# Side-chain replacements in a nanobody modelled against TraY

The target was the relaxosome protein TraY from Gammaproteobacteria: MRRMTTRPALGPCVSFKLDEDTHLKLVNAKERSGRSKAGEVVLRVKDHLLRYPDFYPTVTYKSVSFGPVVMARFDEDTNKKLIAAKNKSNRSKSHEVYLRLKAHLFEFPDFYSSEVEVIRRSVSET

The starting binder was a nanobody of 113 residues: QVQLQESGGGLVQAGGSLRLSCAASGNKRSIAVLGWYRQAPGKEREFVAAIAWIGSIEYADSVKGRFTISRDNAKNTVYLQMNSLKPEDTAVYYCASVVTGYWGQGTQVTVSS

The two are predicted to dock like this:
């Protein structure tokens, strides 16, 4: 099955394509954060899984057939949550990641960590 | 638990304006992204506009330039200002918690020629 050793703490690779708008948002976000593109994906999907273990959006966008390819590797705990979520939604793993990333980029144009919410200007209003 | 209450629908002449409101309650995650959808008789429900807590906004192409979505985070209320209304805007308008898939009861908007 696995022909090469993987680094410790890294899970299987998930590969998916992005529509142009989502890709632009991702690139802009990663440049502002200083992370790699894959790092931005991992952090955002991990956060989204914590916020929404089950994700049933009002619109389910189709998988993208043409566009930039993005790859990410998730830690074991995040991968376990992702598999649980995709099984409940009856989506592919890559489609689950795509939908969650797209939703997260819309909600949080910039995202630094779960402890430091990007809406800190609104914290005093709540 | 999410509760969504629309108001502001009614009958209006073509070219007129209406402002819809949606009062939302629920935990912060469940109301972080709110949106408007509409369903005309015999048609599928379609996206109109969405707004995130921090102000990110998206519109359907058919309403860009005519409709404006906004929200008051202190009141947990989202608004849809509808200008230059056309008969094809006639529909039941629904407020939704976009990421959770919960819907309000809907408010009728009827645009007469």
């Amino acid at each position: 099955m696995r022909r090469m050793t993987t680094r410790p703490a890294l899970g299987p690779c998930v590969s998916f394509k992005l529509d142009e708008d989502t890709h632009l948002k991702l690139v802009n976000a990663k440049e502002r954060s200083g992370r790699s593109k894959a790092g931005e994906v991992v952090l955002r999907v991990k956060d989204h899984l914590l916020r929404y273990p089950d994700f049933y959006p009002t619109v389910t966008y189709k998988s993208v057939s043409f566009g930039p390819v993005v790859m990410a590797r998730f830690d074991e705990d995040t991968n376990k949550k992702l598999i649980a979520a995709k099984n409940k939604s009856n989506r592919s793993k890559s489609h689950e990641v795509y939908l969650r990333l797209k939703a997260h980029l819309f909600e949080f144009p910039d995202f630094y960590s779960s402890e430091v919410e990007v809406i800190r200007r609104s914290v005093s209003e709540t | 638990q999410v509760q969504l209450q629309e108001s502001g629908g009614g009958l209006v002449q073509a070219g007129g304006s209406l402002r819809l409101s949606c009062a939302a309650s629920g935990n912060k995650r469940s109301i972080a992204v709110l949106g408007w959808y509409r369903q005309a008789p015999g048609k599928e429900r379609e996206f109109v506009a969405a707004i995130a807590w921090i102000g990110s906004i998206e519109y359907a192409d058919s309403v860009k330039g005519r409709f404006t979505i906004s929200r008051d985070n202190a009141k947990n209320t989202v608004y849809l200002q509808m200008n230059s209304l056309k008969p094809e805007d006639t529909a039941v308008y629904y407020c939704a918690s976009v990421v959770t898939g919960y819907w309000g009861q809907g408010t009728q908007v009827t645009v007469s020629s």

Residues are numbered sequentially along each chain, not by an antibody scheme. All structures and effects on binding were computed, and none was measured.

## The site

The site combined a target stretch from Arg51 to Val59 with a patch around Phe106, Glu107 and Phe108. In the starting model, the nanobody's CDR3 loop formed backbone hydrogen bonds from Val98 to target Thr58 and from Gly101 to target Tyr56, while its Val99 lay against target Tyr52 and Phe55. Framework residues Tyr37 and Trp103 also met target Thr58. CDR2 and Val33 of CDR1 covered the Phe106 patch, and binder Arg29 reached target Arg51 and Tyr52.

Each trial changed one binder residue in the working design, the best sequence up to that point.

## Trial 1: I51M

The predicted call on I51M was no difference. This CDR2 residue only grazed target Phe106, whether isoleucine or methionine, so the exchange of hydrophobic side chains had little to alter. Isoleucine stayed.

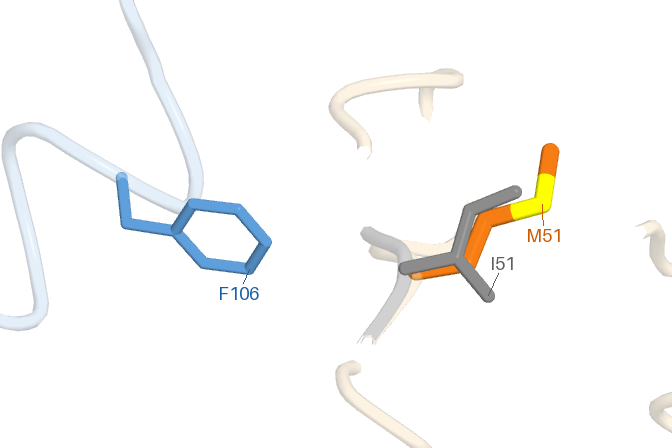
I51M beside target Phe106, with the old side chain in gray, the new one in orange and target residues in blue. Dashes in these pictures mark polar contacts in a single prediction; a bond that most other predictions lack is treated as absent in the text.

## Trial 2: G101D

G101D gave what was likely a far poorer binder than the working design. Gly101 in CDR3 had paired its backbone with that of target Tyr56, but with aspartate the nanobody could not be placed reliably. Glycine fits tight spaces and unusual backbone angles, and either property may have mattered. It was retained.

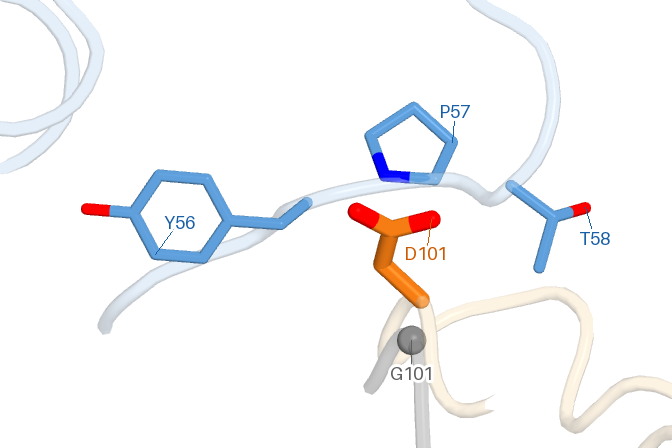
G101D with target Tyr56, Pro57 and Thr58.

## Trial 3: K28P

Relative to the working design, K28P made an equivalent predicted binder. Neither lysine nor proline at this CDR1 position held a lasting contact with TraY, and the loop apparently tolerated proline's rigid ring. Lysine stayed.

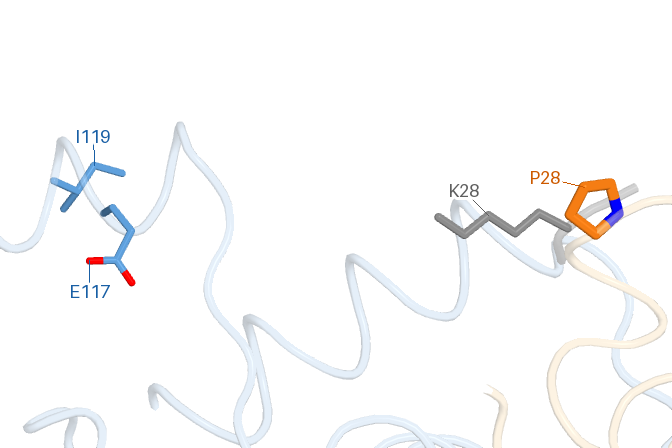
K28P with target Glu117 and Ile119.

## Trial 4: S56H

With S56H, the modelled nanobody appeared to bind much less tightly. Ser56 in CDR2 had rested against target Phe106 and hydrogen-bonded to its backbone. The histidine variant had no dependable bound arrangement, perhaps because an imidazole ring could not fit where the small hydroxyl had. Serine was kept.

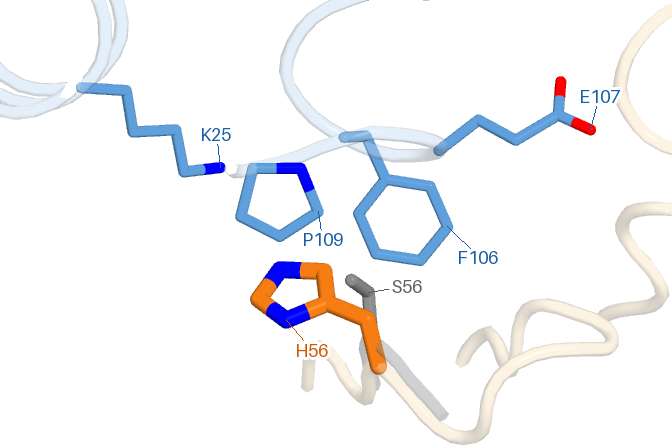
S56H with target Lys25, Phe106, Glu107 and Pro109.

## Trial 5: G101L

When G101L was tried, predicted binding dropped sharply. In place of the complex in which Gly101 bonded to target Tyr56, there was again no trustworthy model. Since a charged and a hydrophobic replacement fared alike, the likely problem was having a side chain here at all. Glycine remained.

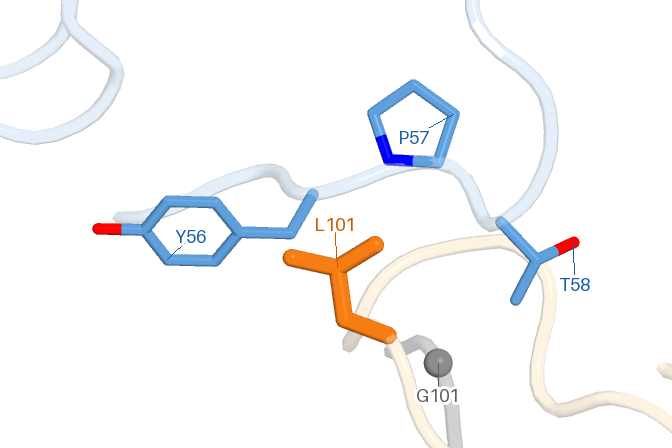
G101L with target Tyr56, Pro57 and Thr58.

## Trial 6: I54R

For I54R, the computed verdict was better. Isoleucine in CDR2 had contacted target Glu107 and Phe108, whereas arginine kept only Phe108. A long, flexible side chain may have suited this acidic and aromatic patch, although the contacts alone did not explain the gain. I54R entered the working design.

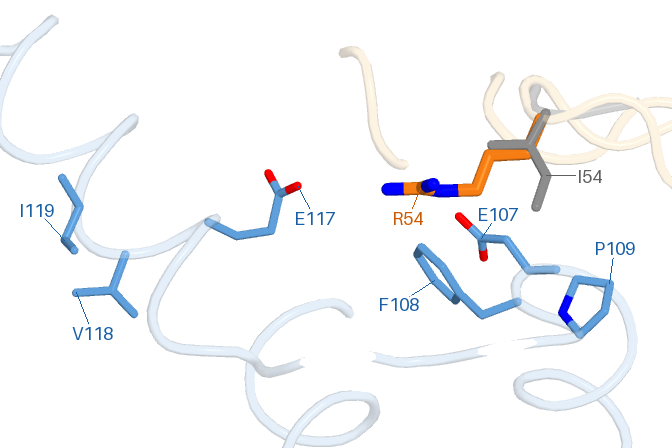
I54R with target Glu107, Phe108, Pro109 and Glu117.

## Trial 7: R29K

The R29K variant was predicted to be on par with the working design. Like arginine, lysine in CDR1 lay against target Arg51 and Tyr52, hydrogen-bonded to the Arg51 backbone, and used its own backbone to bond to Tyr52. One long, basic residue thus stood in for another, and arginine stayed.

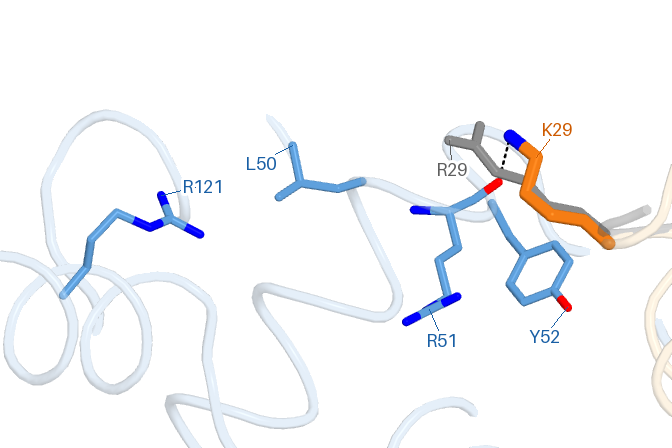
R29K with target Leu50, Arg51, Tyr52 and Arg121.

## Trial 8: R29T

Compared with the working design, R29T yielded an equally good binder in the model. The shorter threonine lost the contacts with target Arg51 but still touched Tyr52 and kept the backbone hydrogen bond to it. Arginine's charge and its bond to Arg51 therefore seemed dispensable, though with no gain the replacement was not adopted.

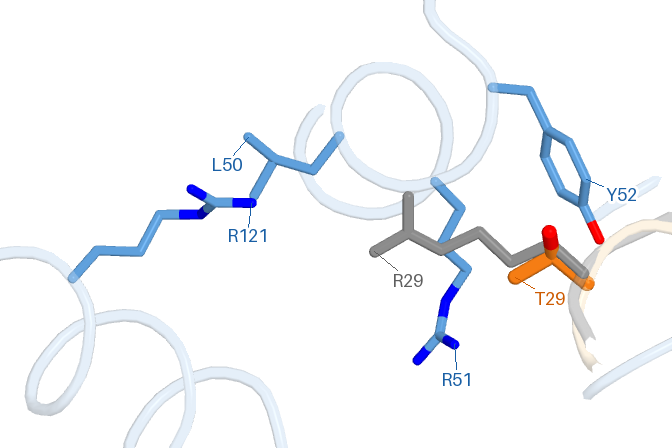
R29T with target Leu50, Arg51, Tyr52 and Arg121.

## Trial 9: R54M

With R54M, the nanobody was expected to bind about as tightly as before. Methionine only brushed target Glu107 and Phe108, where arginine had rested on Phe108, and binder Ala52 gained contact with Glu107. This suggested that positive charge was not essential at position 54, and that the long, unbranched shape common to both residues might matter more. Arginine was retained.

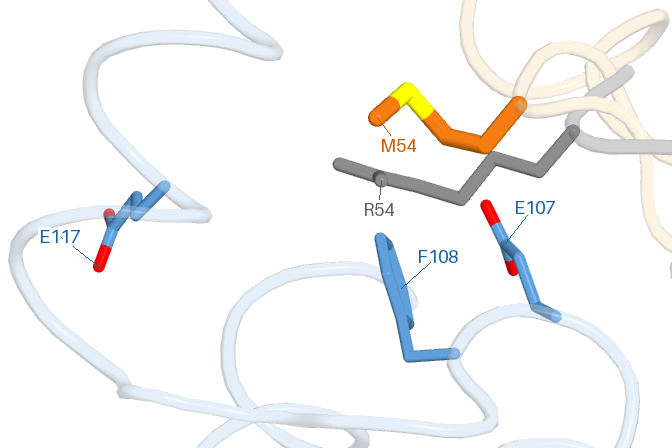
R54M with target Glu107, Phe108 and Glu117.

## Trial 10: R29Y

On trying R29Y, computed binding held steady. Tyrosine lay against target Arg51 and Tyr52 and preserved the backbone bond to Tyr52, but lost arginine's hydrogen bond to Arg51. There was evidently room for an aromatic ring, yet this one brought no advantage, and arginine stayed.

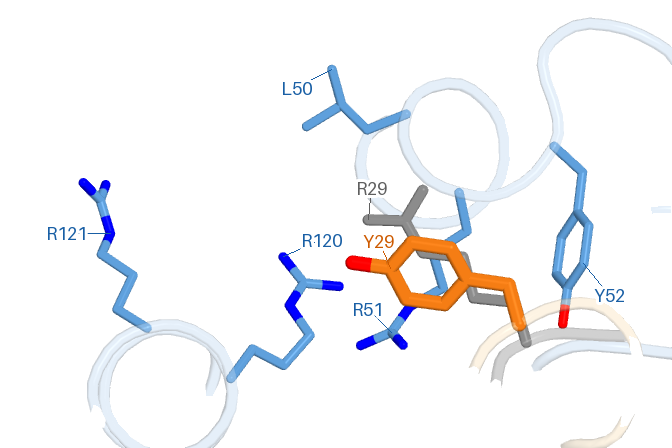
R29Y with target Arg51, Tyr52, Arg120 and Arg121.

## Trial 11: G101D

Repeated in the design containing Arg54, G101D was again predicted to be far worse. The glycine complex, with its backbone bond to target Tyr56, once more gave way to an uncertain placement. The change in CDR2 had not made CDR3 more tolerant, and glycine was kept.

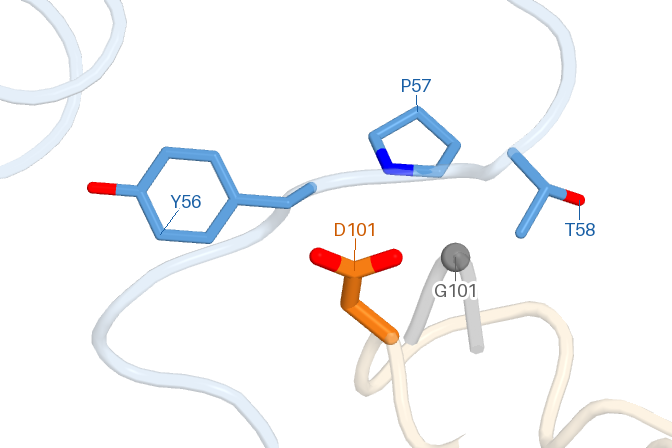
G101D with target Tyr56, Pro57 and Thr58.

## Trial 12: V99M

V99M produced what was likely a better binder than the working design. Methionine in CDR3 kept valine's contacts with target Tyr52 and Phe55 and also reached target Ala103. Its longer, flexible side chain probably filled this hydrophobic space more completely. V99M was carried forward alongside I54R.

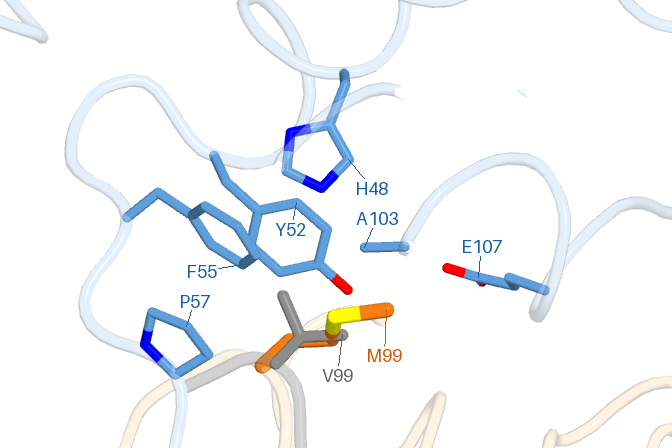
V99M with target Tyr52, Phe55 and Ala103.

## Trial 13: N27H

Relative to the working design, N27H left predicted affinity about the same. Asparagine in CDR1 had no stable partner, while histidine touched target Thr126 and hydrogen-bonded to its backbone. That residue ends the target chain, where mobility and exposure to water may make a bond worth little. Asparagine stayed.

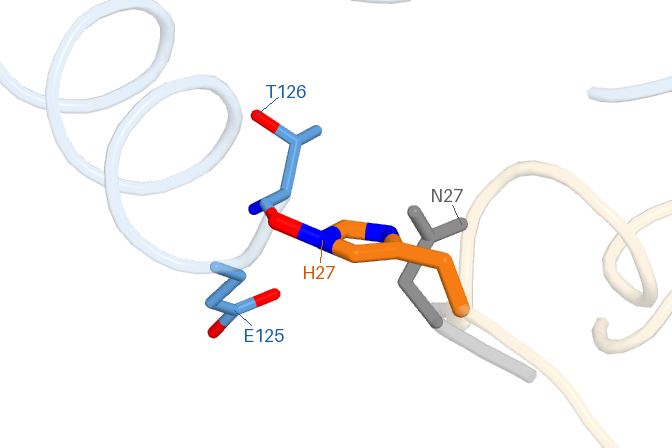
N27H with target Glu125 and Thr126.

## Trial 14: N27D

With N27D, the model appeared to bind just as tightly. Aspartate, like asparagine, made no persistent contact with TraY, so its negative charge was presumably accommodated by solvent. The replacement was not kept.

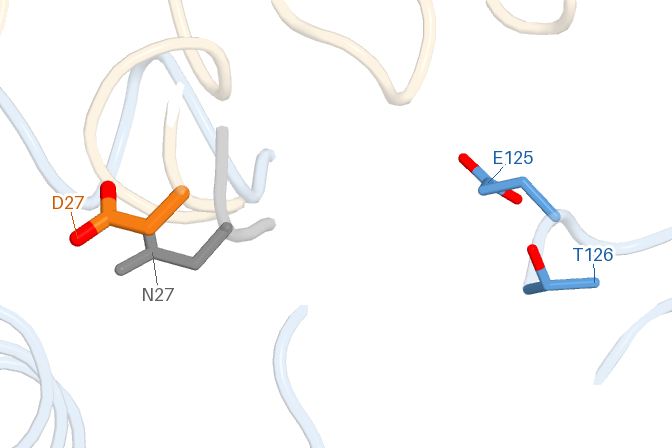
N27D with target Glu125 and Thr126.

## Trial 15: A52V

When A52V was tried, modelled binding fell steeply. Alanine in CDR2 had contacted target Phe106, and valine touched both Phe106 and Glu107. However, binder Arg54 lost its contact with target Phe108, and binder Ser56 lost its hydrogen bond to the Phe106 backbone. The branched side chain probably displaced the loop, gaining a local contact at its neighbours' expense. Alanine remained.

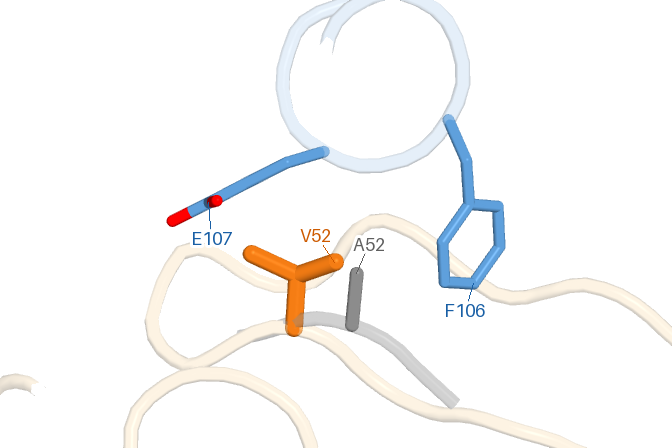
A52V with target Phe106 and Glu107.

## Trial 16: A96T

The prediction for A96T was no real difference. Alanine at the base of CDR3 had scarcely reached target Thr58, whereas threonine lay against it and formed a hydrogen bond. Binder Tyr37 meanwhile lost its own bond to Thr58, so one interaction seemed simply to replace another. Alanine stayed.

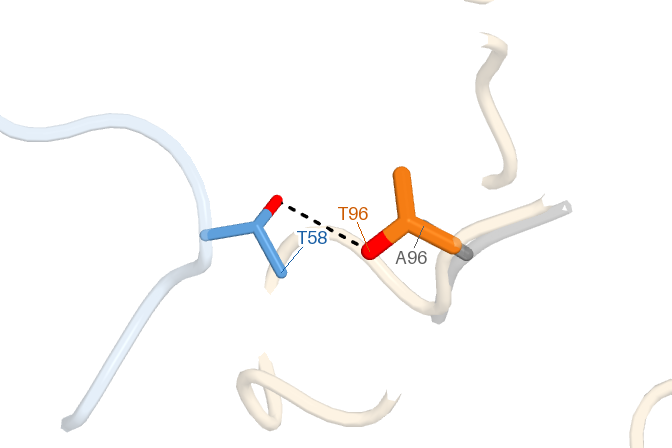
A96T with target Thr58.

## Trial 17: I51Y

The I51Y variant was computed to be a poorer binder than the working design. Tyrosine, like isoleucine, only skimmed target Phe106, and binder Ala52 gained contact with target Glu107. These contacts did not account for the decline. Since methionine had been tolerated, the bulky ring may have fitted poorly within the nanobody itself. Isoleucine was retained.

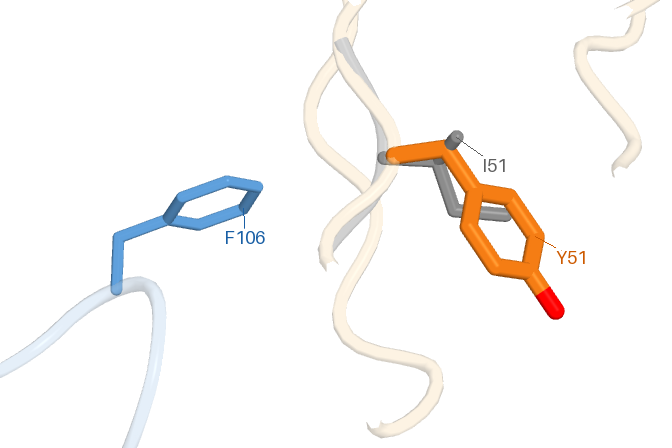
I51Y with target Phe106.

## Trial 18: R29F

Relative to the working design, R29F made a better predicted binder. Phenylalanine preserved the contacts with target Arg51 and Tyr52, including the backbone bond to Tyr52, and additionally reached target Ile119. Binder Ala52 also shifted from target Phe106 to Glu107.

The nonpolar contact with Ile119, which lysine, threonine and tyrosine had not made, plausibly explained the gain. Tyrosine's hydroxyl may have hindered that fit, but it had been tested before V99M, so the comparison was imperfect. R29F was adopted.

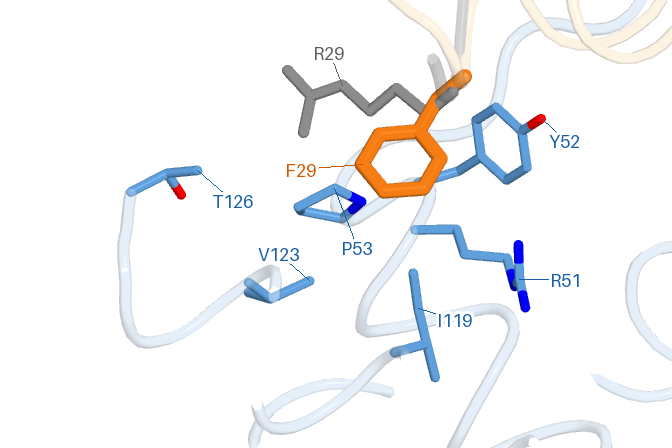
R29F with target Arg51, Tyr52, Ile119 and Val123.

## The final design

The best design combined R29F/I54R/V99M: QVQLQESGGGLVQAGGSLRLSCAASGNKFSIAVLGWYRQAPGKEREFVAAIAWRGSIEYADSVKGRFTISRDNAKNTVYLQMNSLKPEDTAVYYCASVMTGYWGQGTQVTVSS

It was predicted to bind far better than the starting nanobody, with a confidently modelled interface. In this model, binder Arg54 also formed a salt bridge with target Glu115.

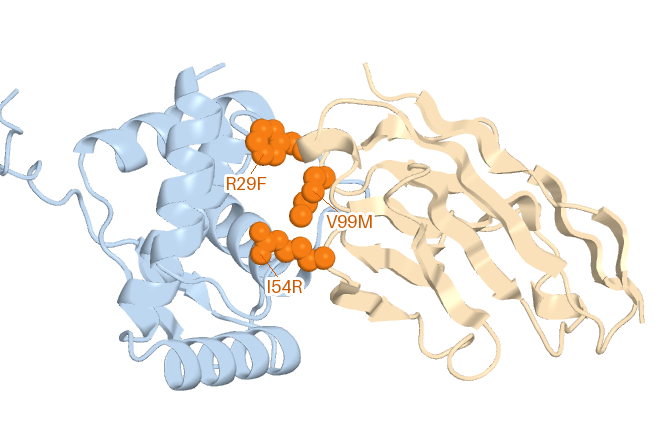
The final complex, with TraY in pale blue, the nanobody in pale orange and the side chains of R29F/I54R/V99M as orange spheres.

## What this target wants from a binder

The predictions favored an interface built on CDR3 backbone bonds to target Tyr56 and Thr58, supported by binder Tyr37 and Trp103, with glycine at position 101. Around target Tyr52 they favored hydrophobic side chains with enough reach: methionine at binder position 99 extended to target Ala103, and phenylalanine at position 29 to target Ile119.

Against target Phe106 and Glu107, the models preferred the small binder residues Ala52 and Ser56. Binder position 54, beside target Phe108, suited a long side chain, with arginine and methionine performing similarly.

The changes to avoid, according to the predictions, were a side chain at binder position 101, added bulk at 52 or 56, and tyrosine at 51. Replacements at positions 27 and 28 offered little, as did new hydrogen bonds that reached only the target's tail or displaced an existing bond.